# Tuning an antibody against a DUF35 domain-containing protein

The target, from a Nocardioidaceae DUF35 domain-containing protein: MVASDLVYDPNEVGSDLIVETWISQGPRCDDPTFDPQLLDVVSVVDADGESLAGRVVRRDGNRVWVQFDLVDTLSRPA

The starting antibody Fv: VH: QVQLKQSGPGLVAPSQSLSITCTVSGFPLEESGNSWVRQPPGKGLEWLGVILTIELTQYNSALKSRLTISKDNSKSQVFLKMNSLQSEDTARYYCASEDFLEQGMIYWGQGTSVTVSA VL: DVLMTQSPLSLPVSLGDQASISCRSSQSLSHRRRIRVREWYLQKPGQSPKLLIYKASKRSSGVPNRFSGSGSGTDFTLKISRVEAEDLGVYYCFQVSLFYRTFGGGTKLEIK

Computed backbone of the complex, before any changes:
Amino acid sequence: MVASDLVYDPNEVGSDLIVETWISQGPRCDDPTFDPQLLDVVSVVDADGESLAGRVVRRDGNRVWVQFDLVDTLSRPA
Amino acid sequence: QVQLKQSGPGLVAPSQSLSITCTVSGFPLEESGNSWVRQPPGKGLEWLGVILTIELTQYNSALKSRLTISKDNSKSQVFLKMNSLQSEDTARYYCASEDFLEQGMIYWGQGTSVTVSA
Amino acid sequence: DVLMTQSPLSLPVSLGDQASISCRSSQSLSHRRRIRVREWYLQKPGQSPKLLIYKASKRSSGVPNRFSGSGSGTDFTLKISRVEAEDLGVYYCFQVSLFYRTFGGGTKLEIK
């Protein structure tokens, strides 16, 4: 199974459906080609392996804020 | 200092539309989610909808056919439009904003009192 | 859609009492959607609502540490360790998921 782009904690998701993630803590930390930009679609995975798609809405170096897509079919992996 | 200032009509005829503008100052509107909440007289809070930072909207399912939320980042304004008002839509209507640091509806407008009368 | 049940509807207290307010959603969050955005708001008479707790347990800026939030599954609770006069008003819980957002019915905290 291809690893997700980033890891996240579901308990840290805000009411705007934004979660802060860190590239250095994720499965692509050693991938120099992984350079997510504003509005890129990324996949985020929790500790139980459940992944969701979201969009990058803010970036500050290693820190990436991801907002979850409200369209169920786009954000719900099988 | 963050402020949300609301404008719009206070009296609306039945079956007409409501438009309220929320003008935001003190933080960048494009970095926040912006919600609308109403409160009928003597009753509790009812969430109406939100426009997220990527301009996607989510609405209260019972009201979604009558609601439109939009924003203009260049004017720092968020808009609520609600169609086909009836007497049960009489309420105080609030706009509320979150910033990315402290999530939750931390900033609230003063509310717009809307009365729907025959 | 999800029904939020908030209890009690009215909570009479003496100043200095501990107070506890509960909310329960009618639908458990599925294991696959463990996003659990839980918030508490206080509305004092004649005022706009004020955020007290976000992300289930984090206090908003300026909220005293006598307020604490907790919860698991479908249930979450606000506790006030020692009620003060400024704490009186109506408390609302709020839950956000991917597909819905809803307030509880409110709890009026008042002097008995």

The site combines an acidic loop from E12 to D16, strand residues including L17, R58, Q67 and F68, and the stretch around L70. H: and L: mark the binder's heavy and light chains, numbered sequentially along each, and unprefixed residues belong to the target. All structures and binding outcomes here are computed predictions, not observations. Each variant is compared with the baseline, the best design so far.

## 1. H:L52I

In CDR-H2, H:L52 rests against D16 and Q67. Can its isomer isoleucine stand in?

Predicted binding is reduced, and no reliable complex emerges. Isoleucine branches closer to the backbone, which may fit this spot poorly.

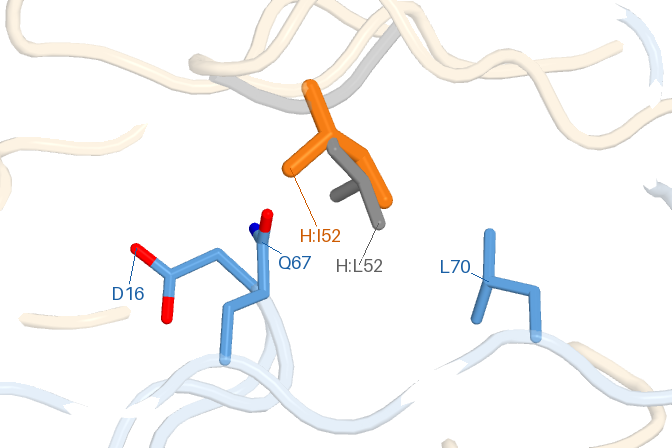
H:L52I near target D16, Q67 and L70, with the old side chain gray, the new one orange and the target blue. These views use one predicted model apiece and draw its polar contacts as dashes; the text goes by what most predictions agree on, which may be fewer bonds.

## 2. H:L56Q

Further along CDR-H2, H:L56 only grazes D69 and L70. What happens with glutamine?

The modelled interface improves, and this variant becomes the baseline. H:Q56 hydrogen-bonds to D69 and the backbone of L70 and V71, while H:T53 and H:I54 gain backbone hydrogen bonds to Q67. An amide probably satisfies polar groups that leucine cannot.

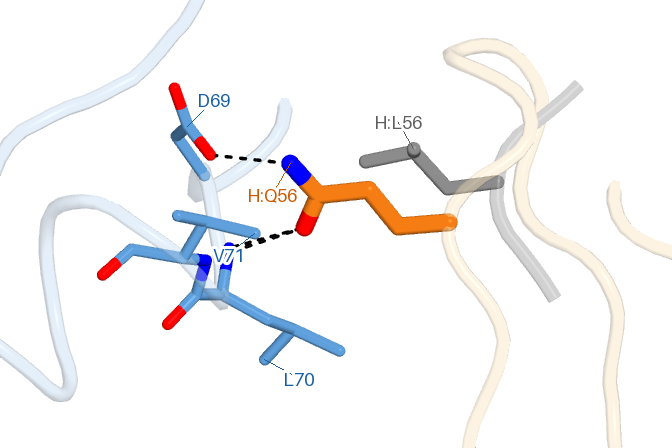
H:L56Q beside target D69, L70 and V71.

## 3. L:E39V and L:K55I

L:E39 in CDR-L1 hydrogen-bonds to S15. L:K55 in CDR-L2 forms a salt bridge with E12, bonds to its backbone and touches G14. How do hydrophobic replacements fare?

Predicted binding is sharply reduced, leaving the binder's placement uncertain. Neither new side chain can make those polar bonds, a likely cause, though their shares cannot be separated.

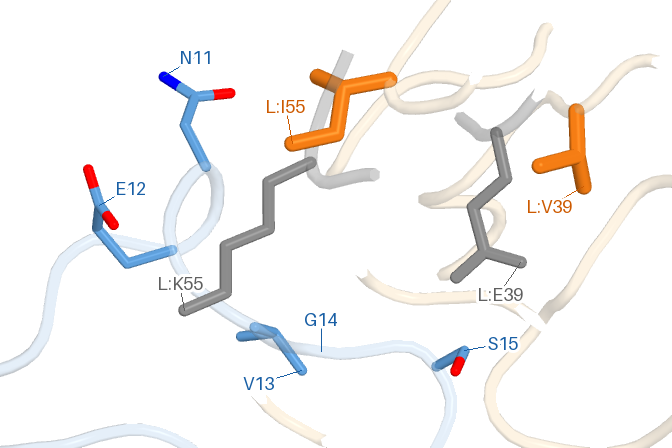
L:K55I and L:E39V by the target loop from N11 to S15.

## 4. H:I54L

H:I54 in CDR-H2 leans on R55 and Q67, and its backbone bonds to Q67. Does leucine make a difference?

Predicted binding is essentially unchanged, so the baseline stays. H:L54 touches L39, R55 and V57. H:Q56 trades its bond to D69 for one to the F68 backbone, H:T53 loses its backbone bond to Q67, and H:K64 pairs with D72. Gains and losses seem to cancel.

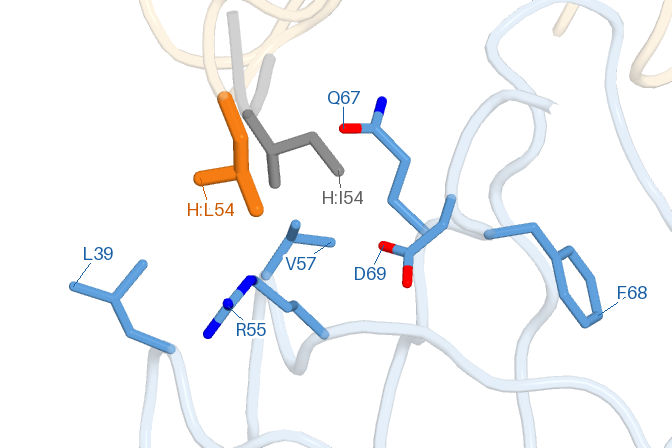
H:I54L among target L39, R55, V57 and Q67.

## 5. L:V37F

L:V37 in CDR-L1 lies against V13, G14 and S15. What does an aromatic ring do here?

The modelled interface deteriorates badly. Phenylalanine meets the same residues, so the contacts alone do not explain the loss. The ring may be too bulky so close to the target's backbone.

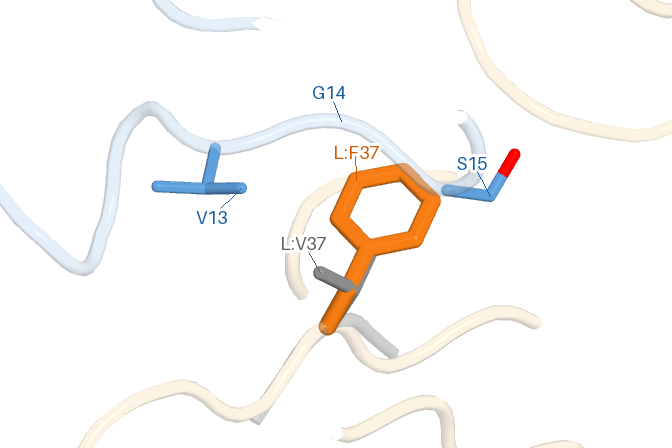
L:V37F against target V13, G14 and S15.

## 6. H:F100L and L:L98N

H:F100 in CDR-H3 contacts R58 and W65, while L:L98 in CDR-L3 nestles among L17, L52 and F68. What follows from a smaller hydrophobe at the first and an amide at the second?

Predicted binding is greatly reduced, with no dependable docking. Asparagine plausibly suits that oily patch poorly, but either change could be responsible.

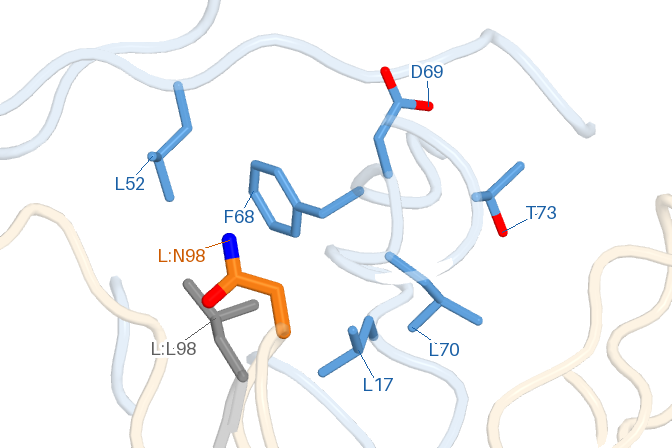
L:L98N near target L17, L52 and F68.

## 7. L:E39G

Glycine removes the side chain with which L:E39 hydrogen-bonds to S15. How much does that matter?

The modelled interface deteriorates severely. L:G39 makes no lasting contact, the binder repositions, and H:Q56 no longer lies against L70. The glutamate appears to anchor the complex, although glycine's flexibility may contribute. Loss of this bond could also account for variant 3.

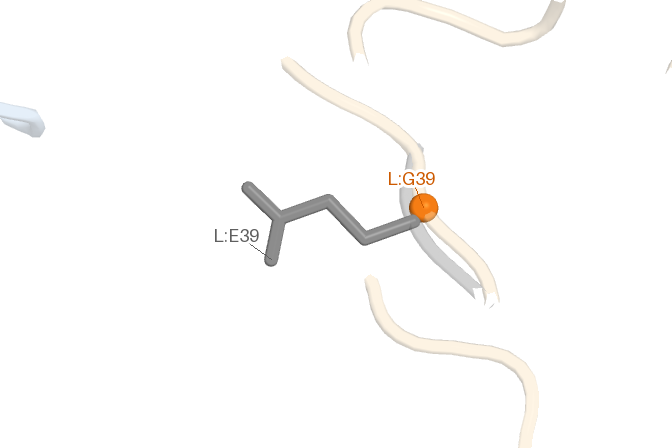
L:E39G, with the old binder laid onto the new pose and no target residue close enough to draw.

## 8. L:S97T

L:S97 in CDR-L3 only brushes L17. Does an added methyl group register?

Predicted binding is improved, and L:S97T joins the baseline. Threonine is just as marginal a neighbour of L17, so contacts do not explain the gain. Its branched side chain might steady the loop that carries L:L98.

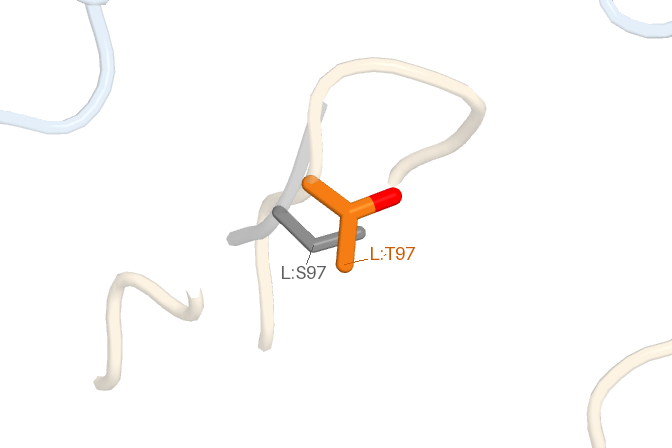
L:S97T, with no target residue near enough to show.

## 9. L:R34H

L:R34 in CDR-L1 starts out paired with D46 and D48 but has no persistent partner in the current baseline. What does histidine bring?

Predicted binding is about the same, and the change is not kept. Histidine finds no stable partner either, suggesting that this position contributes little here.

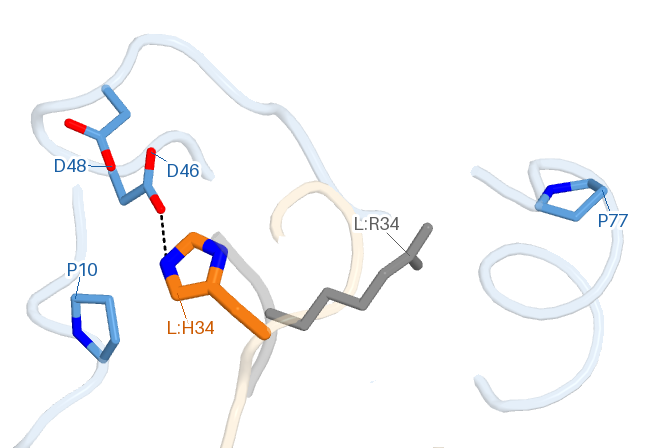
L:R34H near target P10, D46, D48 and P77.

## 10. H:G33L

H:G33 in CDR-H1 has no side chain and no regular contact with the target. How does leucine fare in its place?

The modelled interface deteriorates. H:L33 reaches D16, but the binder moves: H:I54 loses R55 and its backbone bond to Q67, and H:Q56 loses its bond to D69. The added bulk probably levers CDR-H2 out of position.

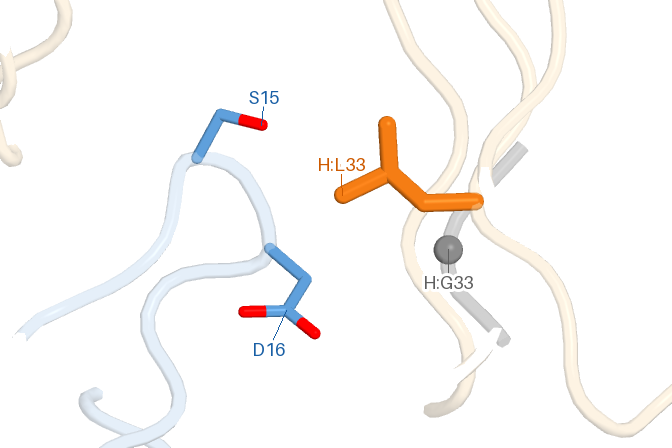
H:G33L beside target S15 and D16.

## 11. H:D99E and L:I35V

H:D99 in CDR-H3 lies at the fringe of D16, and L:I35 in CDR-L1 touches V13 and F68. What if the first grows by a carbon and the second shrinks by one?

Predicted binding is heavily reduced, and the complex cannot be placed with confidence. A longer acid may bring its charge nearer D16, but this pair does not isolate the cause.

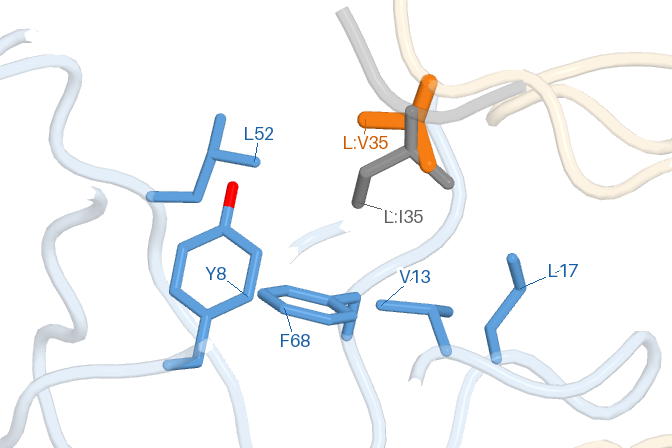
L:I35V near target Y8, V13 and F68, with the variant laid onto the earlier pose.

## 12. H:F100Y and L:R101Y

H:F100 sits against R58 and W65, and L:R101 in CDR-L3 hydrogen-bonds to the S15 backbone. What does tyrosine do at both positions?

The modelled interface deteriorates. H:Y100 keeps R58 but loses W65, while L:Y101 preserves the bond to S15. Weaker packing or the loss of a positive charge near the acidic loop could be responsible.

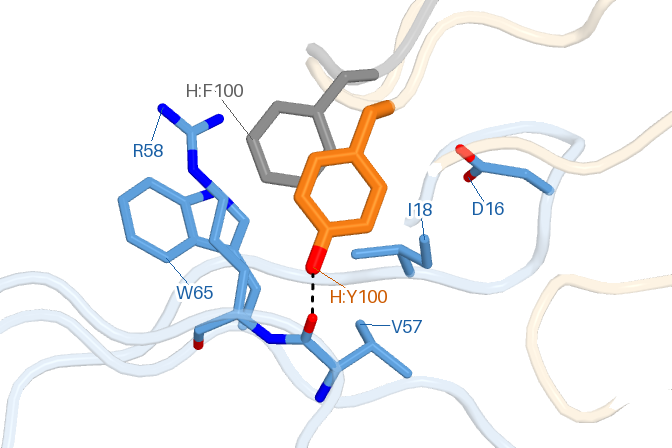
H:F100Y near target I18, R58 and W65.

## 13. H:F100Y

Now only H:F100, the neighbour of R58 and W65, becomes tyrosine. What does the hydroxyl do by itself?

Predicted binding is reduced. H:Y100 loses W65 and scarcely reaches R58, and H:Q58 lets go of L70. The polar tip seems ill suited to this spot. This change could explain variant 12, leaving the effect of L:R101Y unresolved.

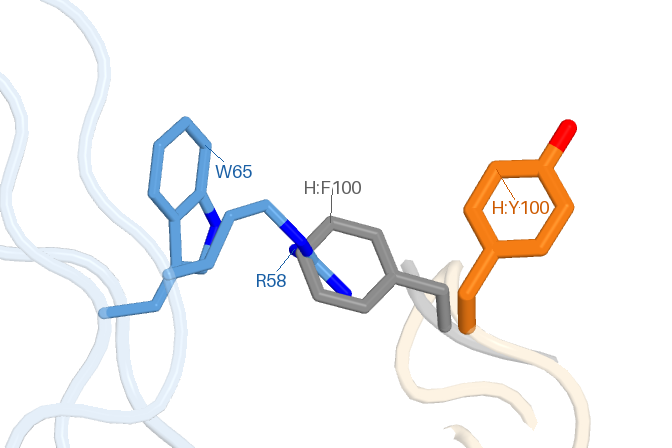
H:F100Y beside target R58 and W65.

## 14. L:V37W and L:L98V

L:V37 lines V13, G14 and S15, and L:L98 meets L17, L52 and F68. What comes of enlarging one and shortening the other?

The modelled interface deteriorates drastically, with no trustworthy arrangement of the partners. Crowding by tryptophan would agree with variant 5, though valine may also fall short of the hydrophobic patch.

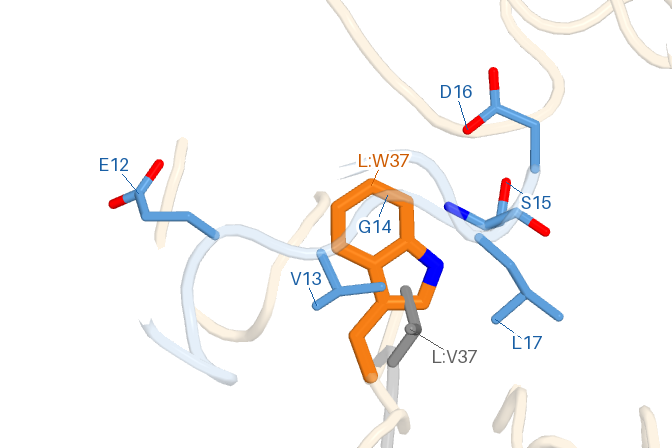
L:V37W by target E12 through L17, with the variant laid onto the earlier pose.

## 15. H:T53V and H:E98H

H:T53 in CDR-H2 hydrogen-bonds to Q67. H:E98 in CDR-H3 bonds to S15 and the D16 backbone, with its charge close to the D16 carboxylate. How do valine and histidine compare?

Predicted binding is improved, and both changes enter the baseline. H:V53 settles against I18 and V57 and bonds to Q67 through its backbone. H:H98 keeps the S15 bond and still touches D16, though the bond to its backbone goes and L:K55 loses V13 and G14. Better hydrophobic packing and relief of charge repulsion are both plausible, and neither is tested alone.

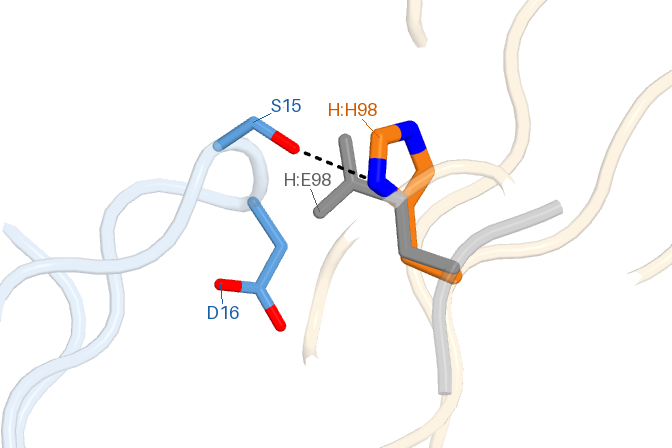
H:E98H beside target S15 and D16.

## 16. H:F100I

In this baseline, H:F100 rests on R58. Can a branched aliphatic side chain replace the ring?

Predicted binding is roughly unchanged, and phenylalanine stays. H:I100 touches I18, R58 and W65, while L:R32 loses its salt bridge with E50. Given the tyrosine result, nonpolar character seems to matter more than aromaticity.

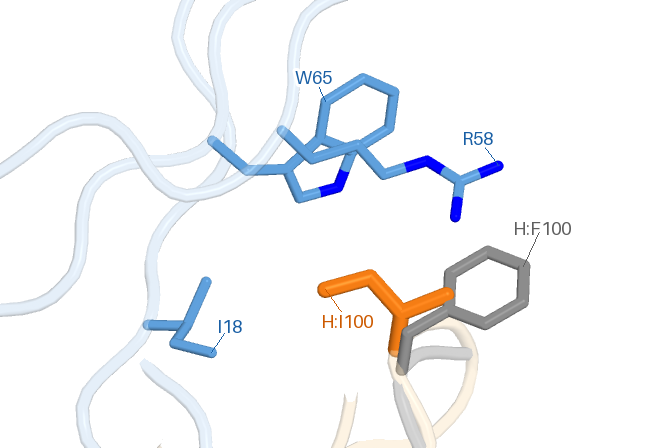
H:F100I among target I18, R58 and W65.

## 17. H:G33A and L:I35V

H:G33 has no steady partner, while L:I35 contacts Y8, V13 and F68. What happens when one gains a carbon and the other loses one?

The modelled interface holds about level, and neither change is kept. H:A33 touches D16, L:V35 keeps V13 and F68 but loses Y8, and H:I54 gains L39 and V57. Alanine apparently fits where leucine crowds. Tolerance of L:I35V here points toward H:D99E in variant 11, although the baselines and accompanying changes differ.

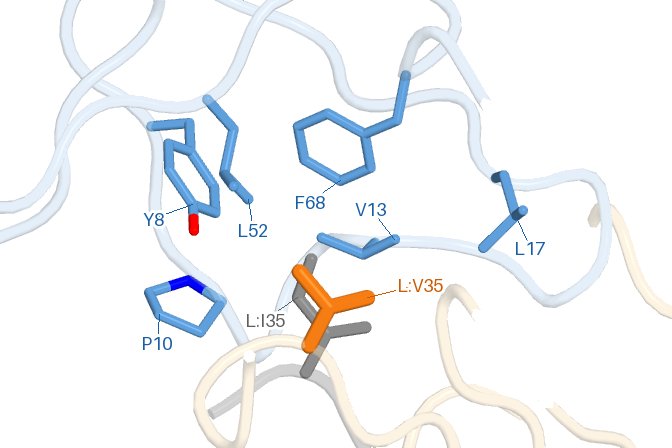
L:I35V near target Y8, V13 and F68.

## What this target wants

The best design carries H:T53V, H:L56Q, H:E98H and L:S97T. Its predicted binding is much improved over the start, and its interface is modelled with confidence.

Its sequence: VH: QVQLKQSGPGLVAPSQSLSITCTVSGFPLEESGNSWVRQPPGKGLEWLGVILVIEQTQYNSALKSRLTISKDNSKSQVFLKMNSLQSEDTARYYCASHDFLEQGMIYWGQGTSVTVSA VL: DVLMTQSPLSLPVSLGDQASISCRSSQSLSHRRRIRVREWYLQKPGQSPKLLIYKASKRSSGVPNRFSGSGSGTDFTLKISRVEAEDLGVYYCFQVTLFYRTFGGGTKLEIK

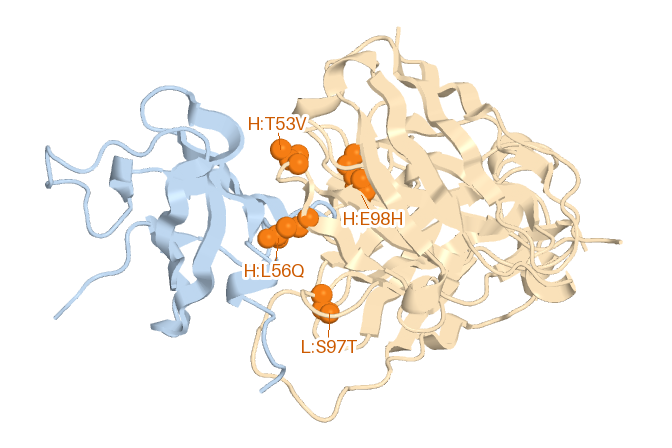
The final complex, with the target pale blue, the binder pale orange and side chains that differ from the start as orange spheres.

At the acidic loop, the predictions favor a close, polar fit. S15 takes hydrogen bonds from L:E39, H:H98 and L:R101, with a compact valine alongside at L:37, while L:K55 and L:K58 pair with E12.

Along CDR-H2, they favor leucine at H:52, isoleucine or leucine at H:54, and glutamine at H:56 to bond with D69 and the nearby backbone. Valine at H:53, facing I18 and V57, is favored together with histidine at H:98. A nonpolar side chain suits H:100 beside R58, and threonine suits L:97 for unclear reasons. Leucine at L:98 covers L17 and F68 and seems worth keeping, though it is never changed alone.

The predictions argue against stripping L:E39 of its side chain, bulk at L:37 or H:33, isoleucine at H:52 and tyrosine at H:100. More tentatively, they also disfavor placing negative charge close to D16.